The target was the sulfurtransferase complex subunit TusB, from a Xanthomonadales bacterium.

Target sequence: MDSNLHLVLGSADSFDACRQFVRQGDAVLLADAGVMALAGDLTGFSSEVPLLALHADVAARGLLQRAQTLPVQLVDDAQWAELVTAHTHTLSWK

Starting minibinder: PSPEEIARAKEIADRFEVETRKRLAAATSEADIHAYEEALIIIALYRRLPGNPALQVRLVEVLIRRMPDVAREVLN

Predicted starting complex, target first:
């Protein structure tokens, strides 16, 4: 069964667009400007779909303390590579 | 990774990125657009993790399926 890694690069708006297409078995990775979704409203995002963010990008935007209060896992590049290989496809949201 | 491995990975990524971007610019089907965008993501990650075995396998798989002519040229 096909599964998607959703790579959110653009903004909190890109996350809002992405969440409409997320299915069971998928994962969402916030990167670059997409980590700004952590500063917005995450209400209603599925607790069964992993929400992840690149640690370096979160740190660069001063969001580390906020991320500690949210159901998001911070990952590095090696873990990003594992996510890519664990899913059938990677889709980007700009 | 050794300096030689880093240099080779950059050469491979540069060549495949050029070809992938050309094909993306010409692509008209949604399926082709998504496939080339995915390839660019894998190339970008391979640049960050040169020599990563899983990414190398994934990159080769994508390139052989989507760009067999370029894969034959670059990997030889």
């Amino acid at each position: 069964m096909d599964s998607n890694l959703h790579l959110v690069l653009g903004s909190a708006d890109s996350f809002d667009a992405c969440r409409q297409f997320v299915r069971q078995g998928d994962a969402v990775l916030l990167a670059d400007a997409g980590v700004m979704a952590l500063a917005g409203d995450l209400t209603g995002f599925s607790s069964e779909v992993p929400l992840l963010a690149l640690h370096a990008d979160v740190a660069a935007r001063g969001l580390l303390q906020r991320a500690q209060t949210l159901p998001v896992q911070l990952v590095d590049d090696a873990q990003w590579a594992e996510l890519v290989t664990a899913h059938t496809h990677t889709l980007s949201w700009k | 990774p050794s300096p030689e491995e880093i240099a080779r990975a950059k050469e491979i990524a540069d060549r495949f990125e050029v070809e992938t971007r050309k094909r993306l610019a010409a692509a008209t089907s949604e399926a082709d657009i998504h496939a080339y965008e995915e390839a660019l993501i894998i190339i970008a990650l391979y640049r960050r993790l040169p020599g990563n075995p899983a990414l190398q396998v994934r990159l080769v798989e994508v390139l052989i399926r989507r760009m067999p002519d370029v894969a034959r040229e670059v990997l030889n």

Every structure and binding effect described here was computed, and none was measured.

The first mutant changed the binder's Leu49 to Ile, and it was predicted to impair binding. From the loop after the second helix, either side chain rested against the target's Asp77, so the contacts did not explain the loss. The starting design remained the incumbent, the best design so far.

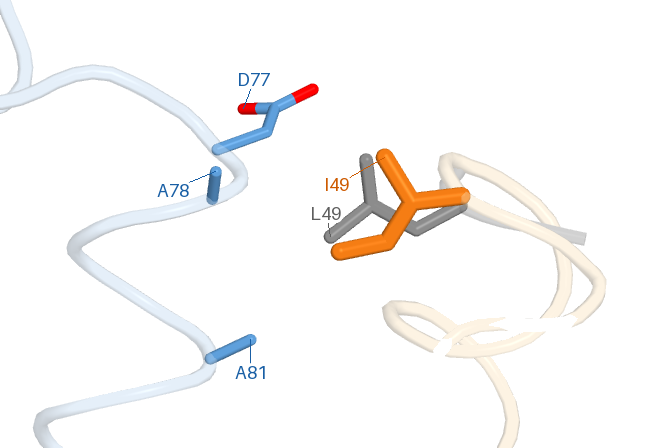
Leu49 to Ile near Asp77, Ala78 and Ala81, with the old side chain gray, the new one orange and target residues blue. These views use one predicted model apiece and draw its polar contacts as dashes; some don't hold up in repeat predictions, and the text doesn't count them.

Ile42 to Met, in the binder's second helix, also came out behind in the prediction. Isoleucine only grazed the target's Val84, while methionine lay firmly against it. Perhaps the added contact did not repay the cost of ordering a more flexible side chain.

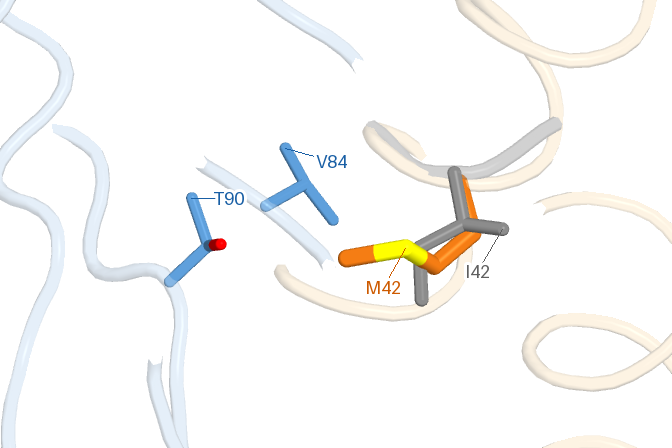
Ile42 to Met beside the target's Val84 and Thr90.

Arg48 to Pro, together with Arg58 to Phe, gave a far poorer predicted binder, with no reliable placement on the target. Arg48 had formed a salt bridge with the target's Asp77 and leaned on Trp80, while Arg58 had hydrogen-bonded to the backbone of Val84 and Thr88. Neither replacement could supply those polar bonds, and proline can disrupt a helix, so either might have been responsible.

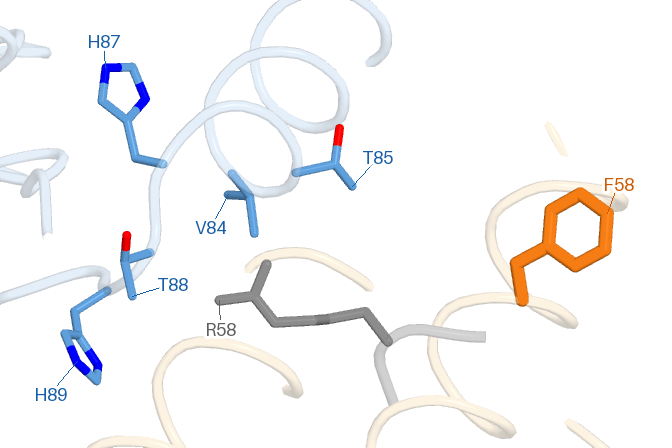
Arg58 to Phe, laid onto the earlier pose, near the target's Val84, Thr85, His87, Thr88 and His89.

Ile41 to Leu was predicted to be very harmful. Isoleucine, on the binder's second helix, had touched the target's strand residues Leu7 and Thr90, and leucine kept only Leu7. The two side chains are equal in size, which suggested that branching mattered here.

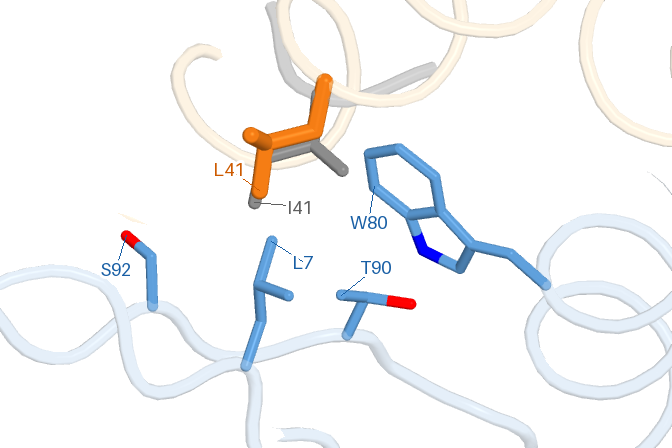
Ile41 to Leu among the target's Leu7, Trp80, Thr90 and Ser92.

With Glu38 to His and Arg48 to Gln, the binder was much less likely to bind, by the model, and found no convincing pose. Glu38 had lain along the target's His89 and Thr90, hydrogen-bonding to the Thr90 backbone. Glutamine at 48 lacked the charge to pair with Asp77. With both sites altered, the blame could not be divided.

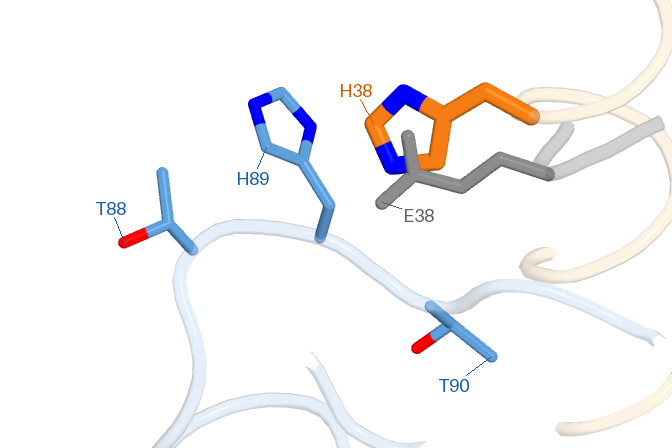
Glu38 to His, laid onto the earlier pose, beside the target's Thr88, His89 and Thr90.

Next came Ile41 to Val with Arg66 to Asn, which was predicted to improve binding and became the incumbent. Valine kept the target's Leu7 and gave up Thr90, as leucine had, so losing Thr90 could hardly explain leucine's result alone. Valine does share isoleucine's branching close to the backbone, which may suit this spot. Position 66, in the third helix, made no lasting target contact either way, while the binder's His34 gained one with Leu91. Neither substitution could be credited separately.

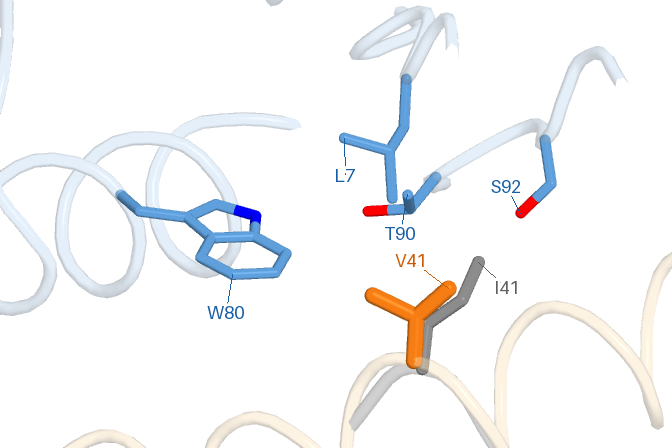
Ile41 to Val among the target's Leu7, Trp80, Thr90 and Ser92.

Leu49 to Lys fell far behind in the prediction. Leucine had rested on the target's Asp77, and a positive charge might have seemed a natural partner for that acid. Yet the model could no longer place the binder with confidence, suggesting that leucine's nonpolar bulk mattered more.

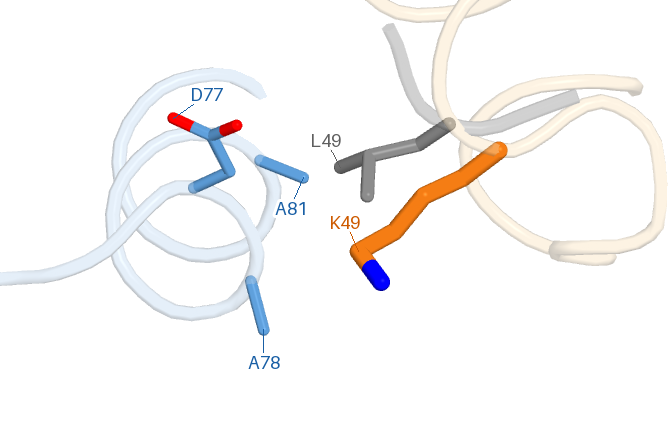
Leu49 to Lys near the target's Asp77, Ala78 and Ala81.

His34 to Arg left predicted binding about the same, and the incumbent stayed. Both residues, on the binder's second helix, touched the target's Leu91, while the binder's Ile42 lost contact with Val84.

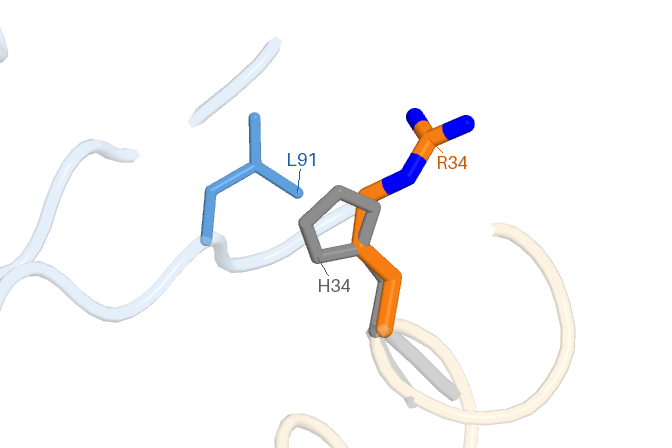
His34 to Arg beside the target's Leu91.

Glu37 to Asp, combined with Val62 to Lys, made a better predicted binder and took over as the incumbent. Glutamate had only brushed the target's Ser92 and Lys94, whereas the shorter aspartate formed a salt bridge with Lys94. On the third helix, Val62 had made no steady contact, but lysine just reached the target's Thr88 and His89. The binder's Arg58 traded the Thr88 backbone for that of Thr85, and Ile42 lost Val84. Either substitution could have supplied the gain.

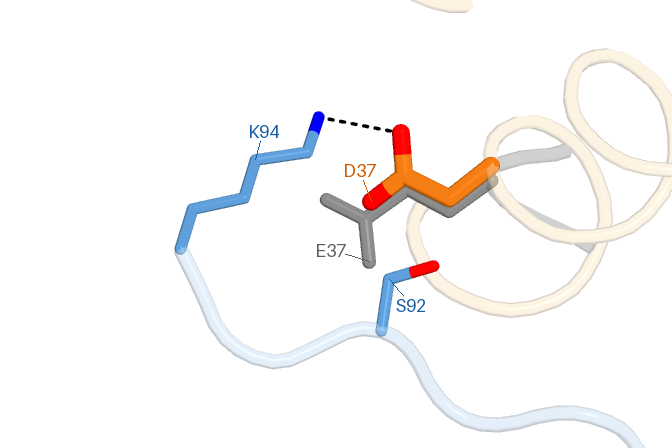
Glu37 to Asp near the target's Ser92 and Lys94.

The mutant carrying Glu38 to Asn and Leu49 to Trp was predicted to impair binding severely, and had no dependable pose. Asparagine may have been too short for Glu38's hydrogen bond to the target's Thr90 backbone, or tryptophan too bulky for leucine's place against Asp77.

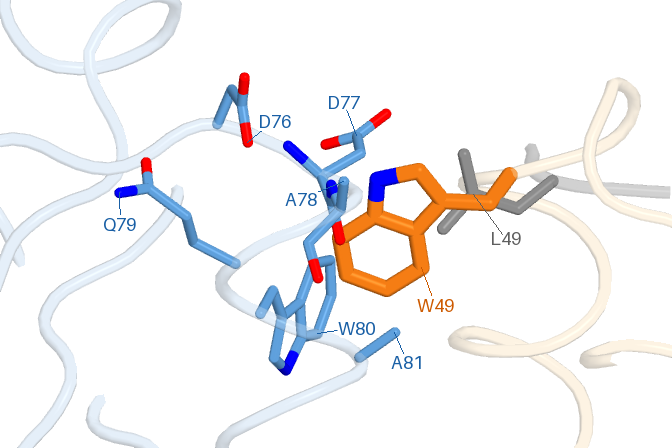
Leu49 to Trp, laid onto the earlier pose, beside the target's Asp76 through Ala81.

Leu49 to Asn, on its own, was also far less likely to bind, by the model. Asparagine still touched the target's Asp77, so the contacts offered little explanation. Taken with isoleucine and lysine, it suggested that this loop position needed both leucine's shape and its nonpolar character.

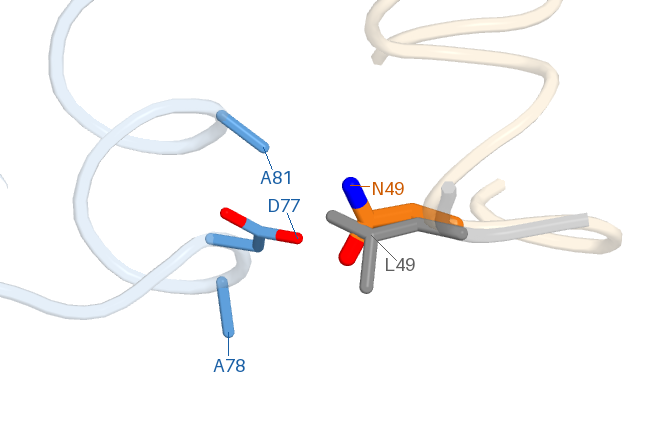
Leu49 to Asn near the target's Asp77, Ala78 and Ala81.

Leu45 to Ala with Leu55 to Gln came out behind in the prediction. Leu45, on the binder's second helix, had covered Trp80, Ala81 and Val84 of the target's helix, and alanine reached only Trp80. On the third helix, position 55 moved from the target's Ala81 to Ala78, hydrogen-bonding to its backbone. The binder's Glu38, Leu49 and Leu59 gained contacts, but Arg58 lost its backbone bonds to Val84 and Thr85. Thinner hydrophobic packing was a plausible cause.

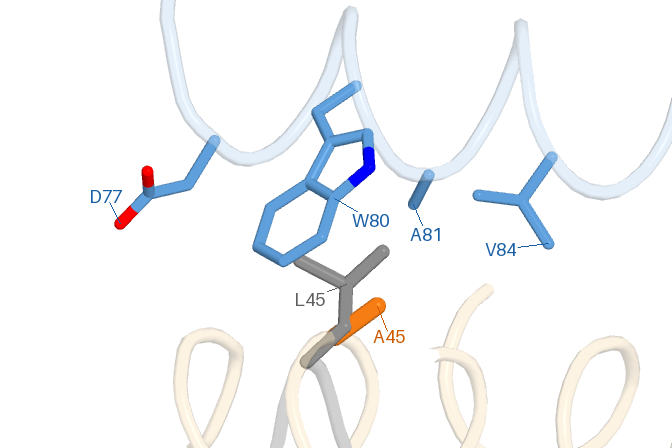
Leu45 to Ala facing the target's Asp77, Trp80, Ala81 and Val84.

Glu38 to Tyr gave a poorer predicted binder. Tyrosine still hydrogen-bonded to the target's Thr90, but lost glutamate's backbone bond and its contact with His89. The pose shifted, with the binder's Val41 moving from Leu7 to Trp80, Arg48 leaving Trp80, and Arg58 releasing the Val84 backbone. The ring apparently could not fit without displacing the binder.

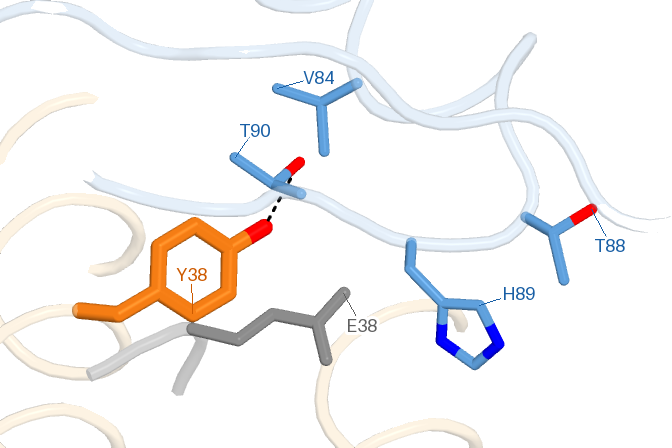
Glu38 to Tyr near the target's Val84, Thr88, His89 and Thr90.

His34 to Arg, tried on the current incumbent, was predicted to be helpful and was carried forward. Here histidine barely reached the target's Leu91, while the longer arginine settled against it. The binder's Ile42 gained Val84, Leu55 gained Ala78, and Arg58 exchanged its backbone bonds to Val84 and Thr85 for a salt bridge with Glu82. Asp37's bridge to the target's Lys94 disappeared. The same substitution had been neutral earlier, so its value seemed to depend on the surrounding design.

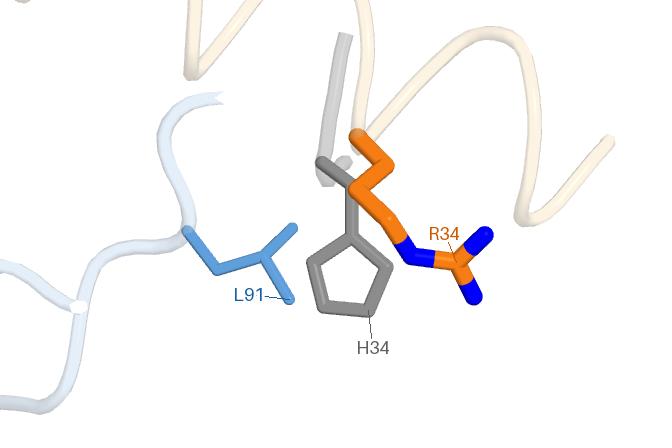
His34 to Arg beside the target's Leu91.

Lys62 to Leu was predicted to do great harm. In the incumbent, this lysine lay against the target's Val84 and hydrogen-bonded to the backbone of Val84, His87 and Thr88, where the helix gives way to a loop. Such exposed carbonyls suit a positive amino group, which leucine lacks, and leucine made no stable contact. The binder's Arg58 moved onto that backbone, but Leu45 lost Val84 and Arg48 no longer lay against Asp77 and Trp80.

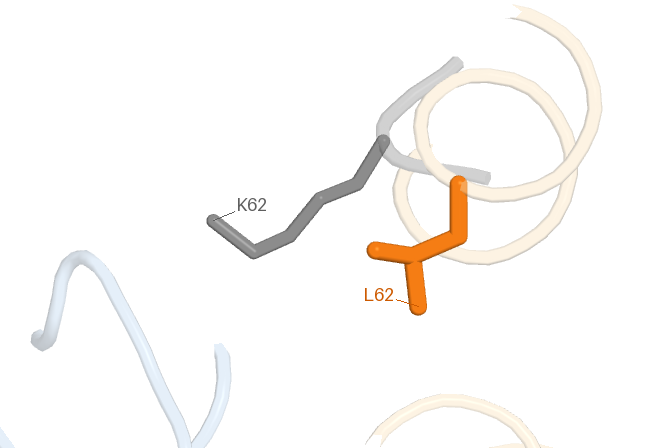
Lys62 to Leu, with the old binder laid onto the new pose and no target residue near enough to draw.

Arg34 to Glu was predicted to be harmless, though no improvement, and the incumbent stayed. Glutamate gave up arginine's contact with the target's Leu91. That this cost so little suggested that arginine's earlier gain had not rested on Leu91 alone.

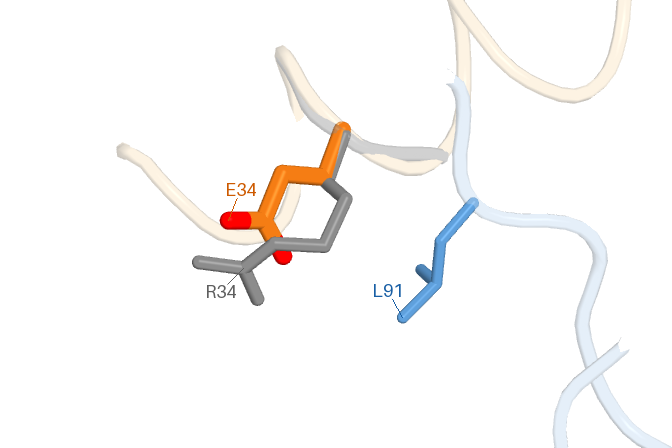
Arg34 to Glu near the target's Leu91.

Leu55 to Gln came out level in the prediction and was not kept. Glutamine preserved leucine's contacts with the target's Ala78 and Ala81 and added a hydrogen bond to the Ala78 backbone. Elsewhere, the binder's Asp37 engaged Ser92 and Lys94, while Leu45 lost Val84 and Arg58 its bond to Thr85. This tolerance pointed to Leu45 to Ala as the likelier culprit in the earlier pair, though the backgrounds differed.

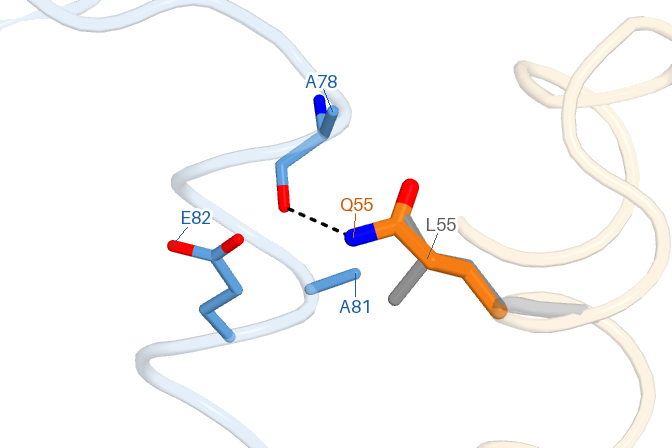
Leu55 to Gln near the target's Ala78, Ala81 and Glu82.

The best design overall carried His34 to Arg, Glu37 to Asp, Ile41 to Val, Val62 to Lys and Arg66 to Asn. It was a far better predicted binder than the start, with a confidently modelled interface.

Final sequence: PSPEEIARAKEIADRFEVETRKRLAAATSEADIRAYDEALVIIALYRRLPGNPALQVRLVEKLIRNMPDVAREVLN

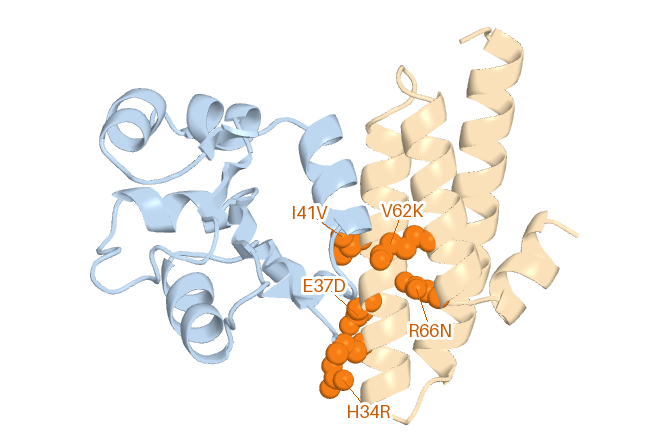
The final complex, with the target pale blue, the binder pale orange and the side chains that differ from the start as orange spheres.

What the predictions favored against TusB was a hydrophobic center with polar anchors around it. The binder's Ile42, Leu45, Leu55 and Leu59 covered the target's helical patch of Ala78, Trp80, Ala81 and Val84, while a compact, beta-branched Val41 met Leu7. Around them, Glu38 bonded to the Thr90 backbone, Arg48 paired with Asp77 beside Leu49, Arg58 paired with Glu82, and Lys62 bonded to the backbone at the end of the target's helix. The arginines at 48 and 58 were only replaced in paired substitutions, so their individual importance was less certain.

The model left room for glutamate at binder position 34 and glutamine at 55. It disfavored leucine at 41 or 62, methionine at 42, tyrosine at 38, probably alanine at 45, and every replacement tried for Leu49.